User: The target is a betaproteobacterial protein with a lipid/polyisoprenoid-binding YceI-like domain, and the design is a 63-residue minibinder.

Target: MRKILLTAAAAATFAAMAPAMAATYNIDPTHTFVTFEIDHMGTSTNRGRFDNIEGSIAFDRAAKTGKADITVHINSVDTGTPGFDKHLQSDDIFKAATHPVARFVSDEFVFDGDTLQAVKGQLTMLGQTHPVTLEAQKFNCYENRMLQGRETCGGDFVATIDRSLWGVDYGMSFGVPKEVKVIVQIEAAKVD

Starting binder: SREAFRRFLRKLVRKMRRLGYEIDPGLLELVTRTAARVFSENPNGEKSDEELEAEVIELLSYV

Structure prediction before any mutation:
């Protein structure tokens, strides 16, 4: 009677082999912008850009997984016309005083083989949350020599949204369309 | 007040028609909501009706 208890296996399996974690990437604000396009009278395209984009991305290329949490500051809107920029921020349109940000939180990174095809997620704007799929037009990662070799990943993404789902209906009675094309430029650098 | 806003809106619409605007129901809805915001942001009468009218017309030019 008396067996030798071998206890060495239980502690080592959990503490010694932490799973490889998706790396965190921080947005590069000098290469990250969100542009919107809306048809004007069937004649030209109105464009504006949000210049202040923040957030982070957890990304694992080998596992083909990711999580993006992106904040767009509405007061950074730039159409090239200061009066229009102010109007866009007003209670007629974005209501920026009470809803200063739009936020995109990803649900799924969609791959075809090794190629990122889309990021599905939820866009919250004006207190309303609706699904949006960002379709990848371009995606790449490189060693950024300006950042001591830190990996930088990014690309171009597009979506078409119905602005009225967020309660943005200004001008629709006059024939301004509900469809808005959203064009995302994004680059993010791996955190040390 | 609602009465003061209705007087302001009537004056604005008359001025726009004199300027050559063709105000159908779709444009009238847009004018009305834009005028309501501009009017509400001037509760103490700091700006004249003419200044508010000019502001509304400018904002509509961005549409």
């Amino acid at each position: 009677m008396r067996k030798i208890l071998l206890t060495a296996a239980a502690a080592a399996t959990f503490a010694a082999m932490a799973p490889a974690m998706a790396a965190t990437y921080n947005i590069d604000p000098t290469h990250t912008f969100v542009t919107f396009e809306i048809d004007h009278m069937g004649t030209s395209t109105n464009r504006g850009r949000f210049d202040n984009i923040e957030g982070s991305i957890a990304f694992d290329r080998a596992a083909k997984t990711g999580k993006a949490d992106i904040t767009v500051h509405i007061n950074s809107v730039d159409t090239g016309t200061p009066g229009f920029d102010k109007h866009l921020q007003s209670d007629d349109i974005f209501k920026a005083a009470t809803h200063p940000v739009a936020r995109f939180v990803s649900d799924e990174f969609v791959f075809d083989g090794d190629t990122l095809q889309a990021v599905k997620g939820q866009l919250t704007m004006l207190g309303q949350t609706h699904p949006v799929t960002l379709e990848a037009q371009k995606f790449n990662c490189y060693e950024n020599r300006m950042l001591q070799g830190r990996e930088t990943c990014g690309g171009d993404f597009v979506a078409t949204i119905d602005r009225s789902l967020w309660g943005v209906d200004y001008g629709m009675s006059f024939g301004v369309p509900k469809e808005v094309k959203v064009i995302v430029q994004i680059e993010a650098a791996k955190v040390d | 007040s609602r009465e003061a806003f209705r007087r302001f809106l009537r004056k604005l619409v008359r001025k726009m028609r004199r300027l050559g605007y063709e105000i159908d129901p779709g444009l009238l809805e847009l004018v009305t909501r834009t005028a309501a915001r501009v009017f509400s942001e001037n509760p103490n009468g700091e700006k004249s009706d003419e200044e508010l009218e000019a502001e509304v017309i400018e904002l509509l030019s961005y549409v």

How does the binder sit?

Advisor: Structures and binding changes alike come from computer prediction, not measurement. Along binder helix 2, G26, L27, E29, L30 and T34 meet the target stretch from Y170 to F174, while R33 and R37 form salt bridges with target D169 and D92, respectively. From binder helix 3, L59 rests against target H87, and Y62 against T81, G83, F84 and H87. The binder's terminal V63 lies against target Y170 and F174, its backbone hydrogen-bonded to target H40.

User: Call the best design so far the parent. What is the net effect of E29S+R37K on binding?

Advisor: A predicted loss. Binder S29 only grazes target S173, where glutamate makes a hydrogen bond. K37 keeps the salt bridge to target D92 but gives up arginine's contacts with H87, S90 and D91. Charge alone may not substitute for arginine's broad tip, though either replacement could be responsible.

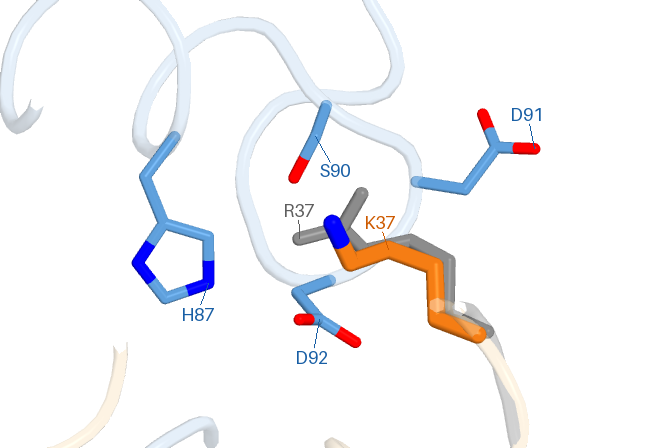
R37K near target H87, S90, D91 and D92, with the old side chain gray, the new one orange and target residues blue. The close-ups each come from a single predicted structure, whose polar contacts are dashed; the discussion ignores those that don't recur across predictions.

User: How does L59D+V63L compare with the parent in affinity?

Advisor: It is predicted to outperform it, and becomes the parent. Binder L63 keeps valine's contacts with target H40, Y170 and F174, and its longer side chain may fit the aromatic rings better. D59 still lies against target H87, but brings its negative charge near D92. Binder R37 and Y62 also lose their H87 contacts, so the gain has no obvious explanation.

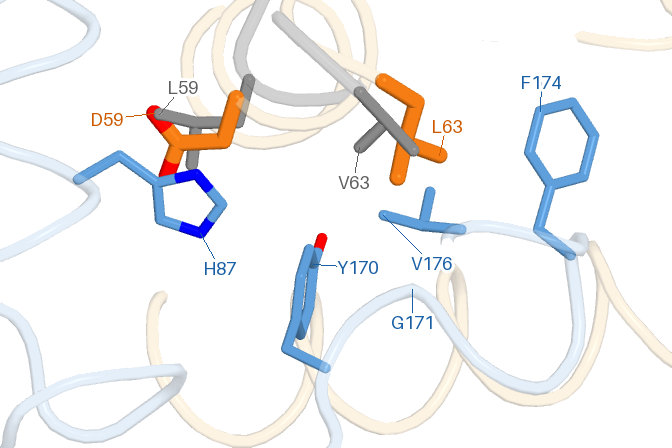
V63L and L59D with target H87, Y170, F174 and V176.

User: Would R37Q+L63A compromise the binder's hold?

Advisor: Yes, the predicted hold weakens. Binder A63 keeps the backbone bond to target H40 but no longer reaches Y170 or F174. Neutral Q37 stays against target D91 and D92 without a salt bridge. Binder R33 picks up a bridge to D92, apparently too little to compensate.

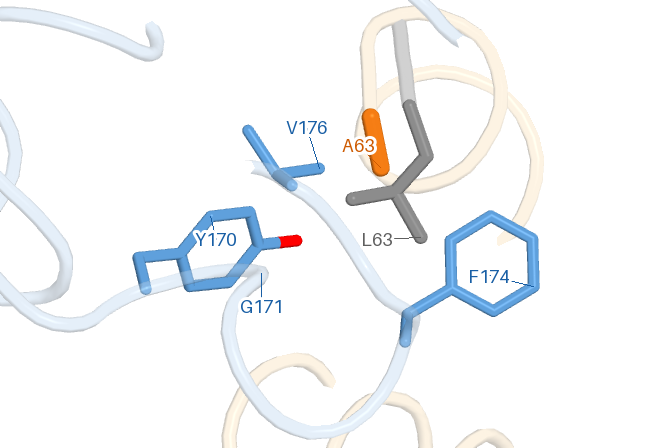
L63A with target Y170, G171, F174 and V176.

User: Would R33Q+D59Y bind any differently from the parent?

Advisor: Yes, more weakly in the prediction. Binder Q33 stays against target Y170 but loses the salt bridge to D169. Y59 still contacts target H87 and removes the like-charge pairing with D92. That relief seems insufficient, and the binder also loses E29's hydrogen bond to target S173 and L63's contact with F174.

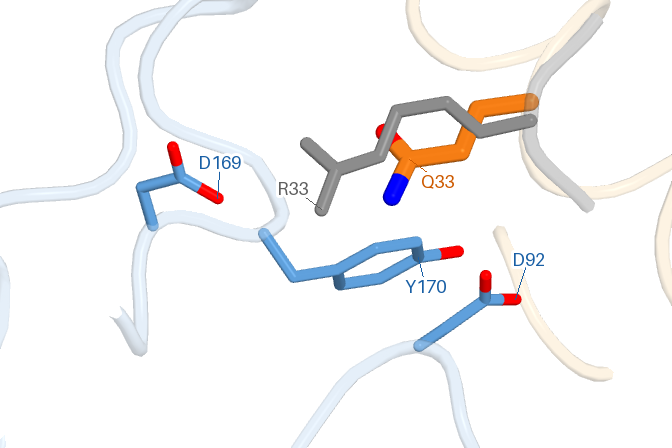
R33Q with target D92, D169 and Y170.

User: What does D24G+A35G do to binding overall?

Advisor: It gives a computed gain, and both replacements join the parent. Neither binder position, 24 in a loop or 35 in helix 2, has a lasting target contact before or after. Binder T34, however, gains a hydrogen bond to target D92. Glycine permits more backbone conformations and may let the helix settle differently, but that is an inference, and neither replacement can be credited alone.

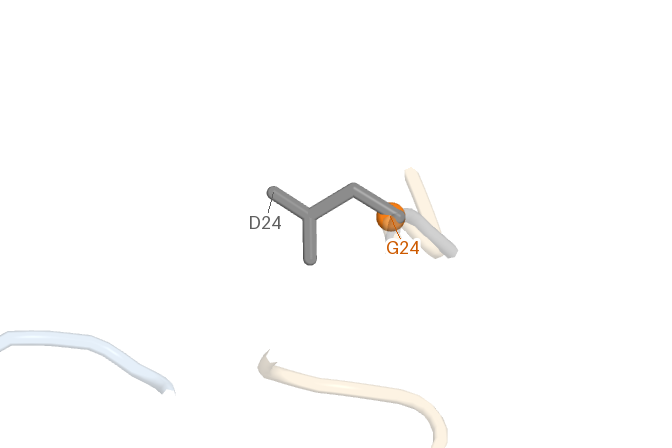
D24G, with no target residue close enough to be drawn.

User: How does R37T+L60F measure up against this parent?

Advisor: It falls far short in predicted affinity. Binder T37 hydrogen-bonds to target D92, but the salt bridge and the contacts with S90 and D91 disappear, as does binder T34's bond to D92. F60, like leucine, only brushes target Y170. A short neutral side chain seems a poor substitute for arginine beside this acidic loop.

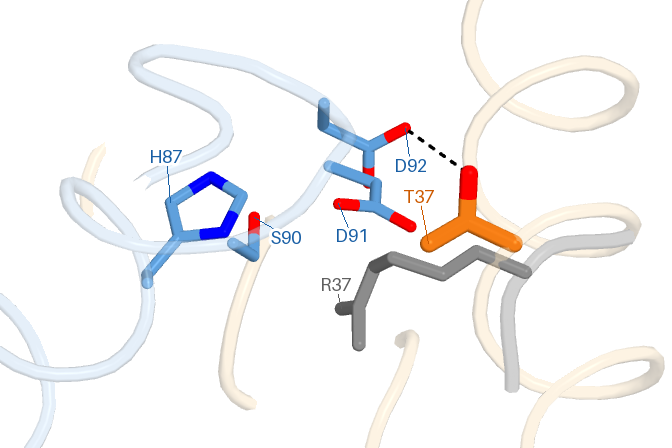
R37T with target H87, S90, D91 and D92.

User: Is R33H+R37D likely to loosen the hold?

Advisor: Yes, severely, according to the prediction. Both arginine salt bridges vanish. Binder H33 merely skims target D91, D92 and Y170, while D37 puts a negative charge beside D91 and D92, probably turning attraction into repulsion. Hydrogen bonds from binder E29 to target S173 and from T34 to D92 go too.

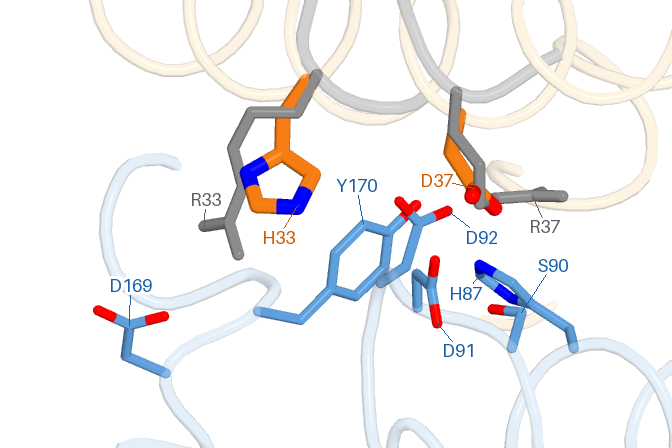
R37D and R33H with target S90, D91, D92, D169 and Y170.

User: Would R33Q+D59I change how strongly it binds?

Advisor: Yes, it is expected to bind more weakly. Binder Q33 again keeps target Y170 and loses D169. I59 remains against target H87 and removes the charge near D92, but lacks the backbone hydrogen bond that the parent's D59 now makes to H87. The binder's E29 bond to S173, T34 bond to D92 and L63 contact with Y170 also drop out. Two losing pairs share R33Q, which implicates it, though both also remove D59.

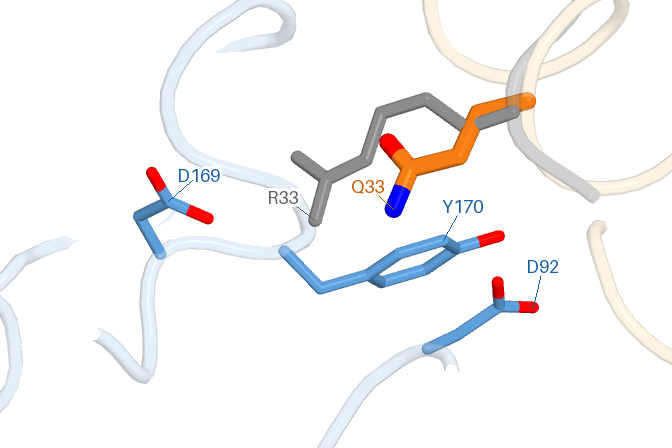
R33Q beside target D92, D169 and Y170.

User: What is the net effect of L60Y+L63F?

Advisor: A large predicted loss. Binder Y60 rests against target F174, where leucine only grazes Y170. F63 reaches target F84, I93, R163 and V176 and keeps Y170, but loses F174 and the backbone bond to H40. Binder Y62 gains a backbone bond to target N46. The bulky rings appear to reposition the binder's tail, so a wider reach need not mean a better fit.

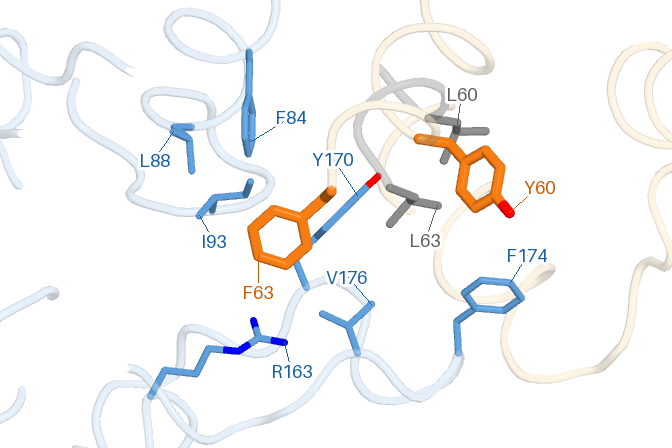
L63F and L60Y with target F84, I93, R163, Y170, F174 and V176.

User: How does G26N+R33Y compare with the parent?

Advisor: Its modelled affinity is much lower. Binder G26 bonds to target S173 through its own backbone, whereas N26 leans on S173 and bonds to that residue's backbone. Y33 lies against target D92 and Y170 but cannot form the D169 salt bridge. Binder E29 loses its close fit against S173, and T34 its bond to D92. Crowding at 26 and lost charge at 33 could both contribute.

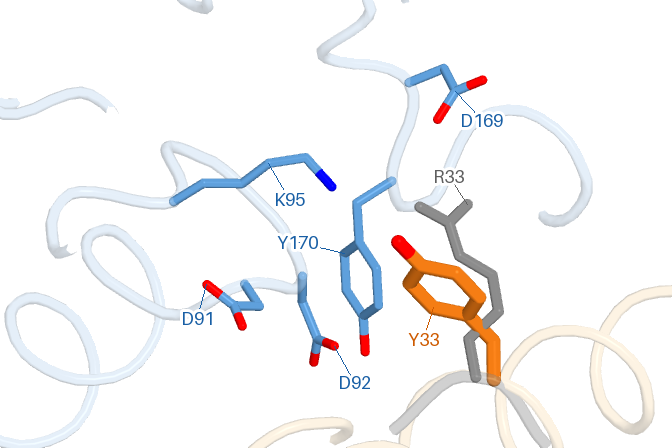
R33Y with target D91, D92, D169 and Y170.

User: Would L60I+Y62K compromise the hold?

Advisor: Yes, the computed hold is far weaker. Binder I60 is as marginal against target Y170 as leucine. K62 touches the same target residues as tyrosine, T81, G83 and F84, but a flexible charged chain probably suits this uncharged surface less than a flat ring. Nearby, binder L63 trades target F174 for V176, while L30 loses G171 and T34 loses D92.

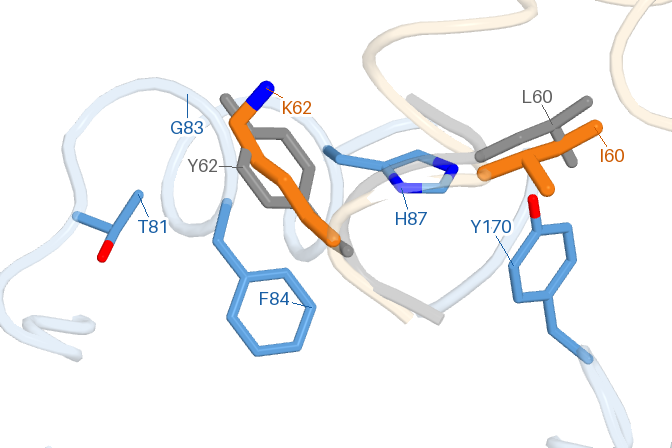
Y62K and L60I with target T81, G83, F84, H87 and Y170.

User: Does G26Y+R33N bind any differently?

Advisor: Yes, it is predicted to bind much more weakly. Binder Y26 lies against target S173 and F174 but forfeits glycine's backbone hydrogen bond. N33 loses target D169 and Y170 and only brushes D92. As with N26, binder E29 sits less closely against S173, suggesting that a side chain at 26 gets in the way, although both rounds also remove R33. Binder T34 again loses D92.

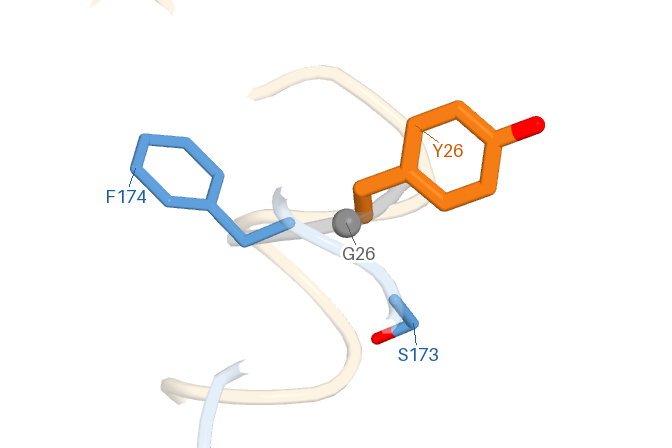
G26Y with target S173 and F174.

User: What net change comes from S48T+A54D?

Advisor: Essentially none is predicted, and the parent stays. Binder position 48 is in a loop and 54 in helix 3, and neither engages the target consistently with either side chain. That probably explains why an added methyl group and a new charge are tolerated.

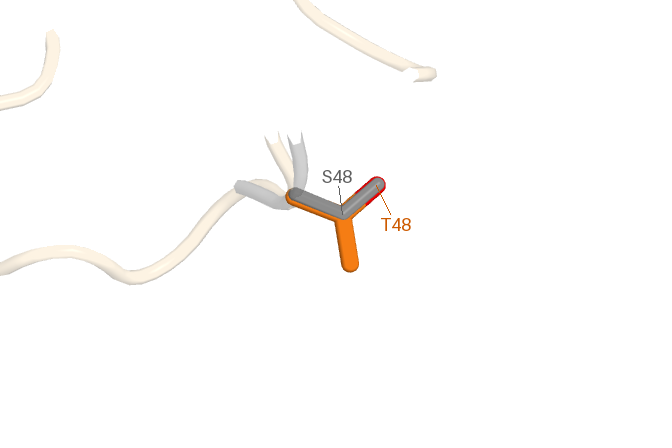
S48T, with no target residue near enough to be drawn.

User: Where does E29Y+R37S stand relative to the parent?

Advisor: Far below it in predicted affinity. Binder Y29 touches target S173 without glutamate's hydrogen bond. Small S37 hardly reaches target D91 and D92, losing both S90 and the salt bridge. Binder R33 gains a bond to the backbone of D92, but T34 loses its own bond to that residue. Long polar side chains seem to serve both replaced positions better.

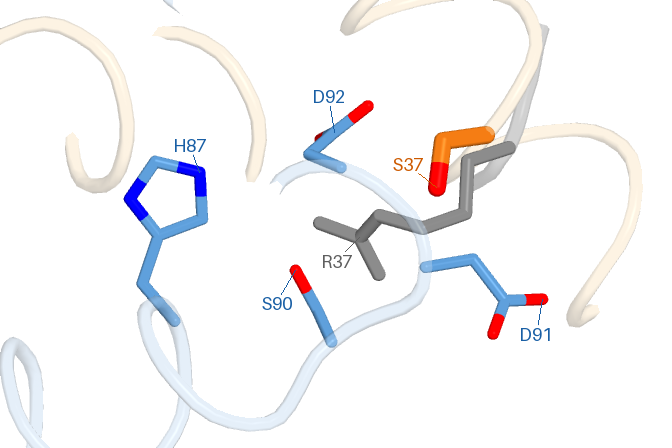
R37S with target H87, S90, D91 and D92.

User: Would E29D+L30F put the hold at risk?

Advisor: Yes, the prediction is far worse, and the binder cannot be placed reliably, so its new contacts are unknown. In the parent, E29 bonds to target S173 and L30 nestles against Y170 and G171. Aspartate may be too short or phenylalanine too bulky, but both ideas are conjecture.

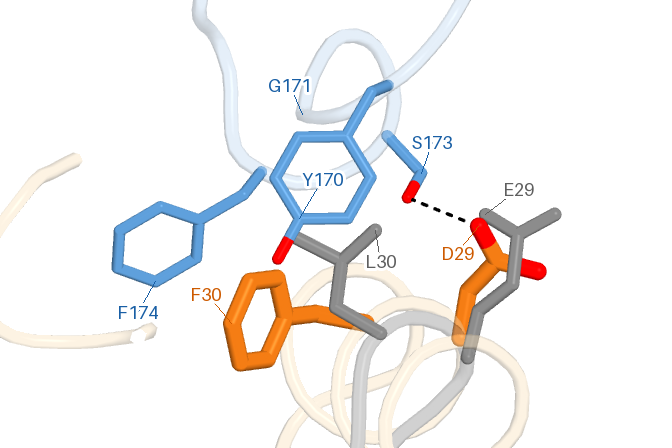
L30F and E29D with target Y170, G171, S173 and F174.

User: Would E58R+D59S alter binding?

Advisor: Yes, it is expected to be much weaker. Binder E58 grazes target G83, while R58 finds no lasting partner. S59 keeps the contact and backbone bond with target H87 and removes the like charge near D92. Binder Y62 regains H87, and T34 loses D92. These modest shifts do not explain so large a drop.

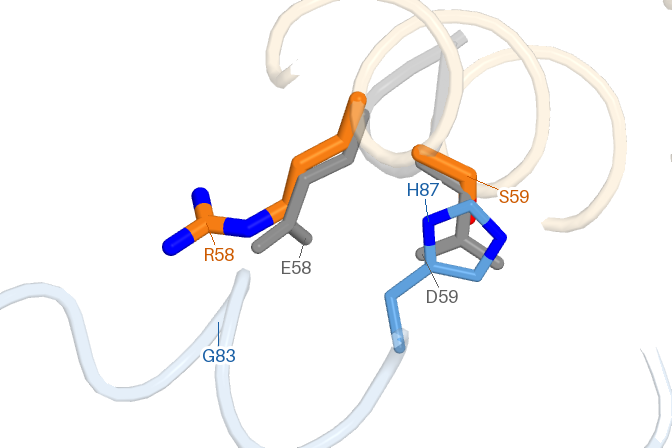
D59S and E58R with target G83 and H87.

User: What is the net effect of T34V+Y62H?

Advisor: A predicted loss. Valine resembles threonine in shape but has no hydroxyl, so binder V34 touches target Y170 without the hydrogen bonds to Y170 and D92. The smaller ring of H62 keeps target G83 and F84 but misses T81. Binder R33 also slips off Y170. Either replacement could account for the result.

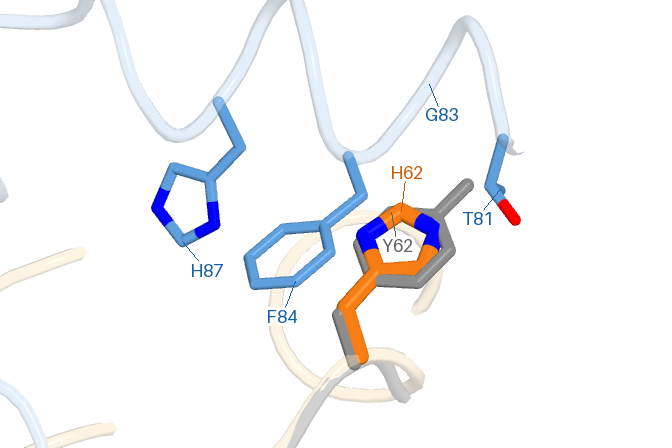
Y62H with target T81, G83, F84 and H87.

User: Which design is best overall, and what does this target want?

Advisor: The best carries D24G+A35G+L59D+V63L. It is predicted to bind far better than the start, with a confidently modelled interface.

Final binder: SREAFRRFLRKLVRKMRRLGYEIGPGLLELVTRTGARVFSENPNGEKSDEELEAEVIEDLSYL

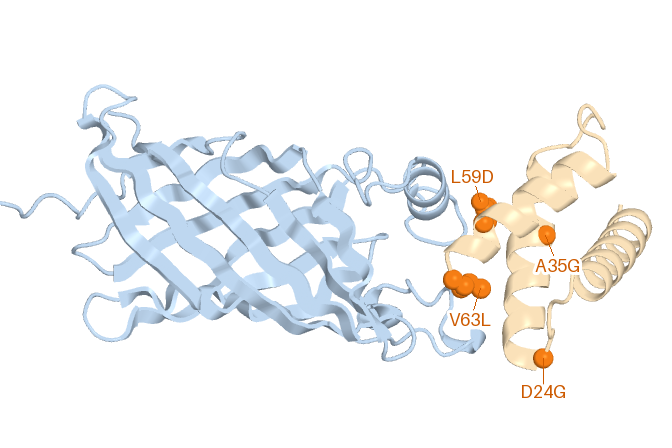
The whole final complex, with the target pale blue, the binder pale orange and side chains that differ from the start as orange spheres.

Because the replacements come in pairs, preferences at single positions are inferences. The predictions favor arginines at binder 33 and 37, facing target D169 and D92, and a threonine at 34 that bonds to D92 and Y170. Against the target stretch from Y170 to F174, they favor glycine at binder 26, glutamate at 29 and leucines at 27 and 30, though 27 is never varied.

At the binder's tail, they favor tyrosine at 62 over target T81, G83 and F84, and a medium-sized leucine at 63 that meets Y170 and F174 while keeping its backbone bond to target H40. Aspartate at binder 59, beside target H87, is retained despite the nearby D92, as are the glycines at 24 and 35 outside the interface.

The predictions argue against removing either arginine, especially putting an acid at 37, and against adding bulk at 26, 30 or 60, swapping the ring at 62 for lysine, or making 63 as small as alanine or as large as phenylalanine.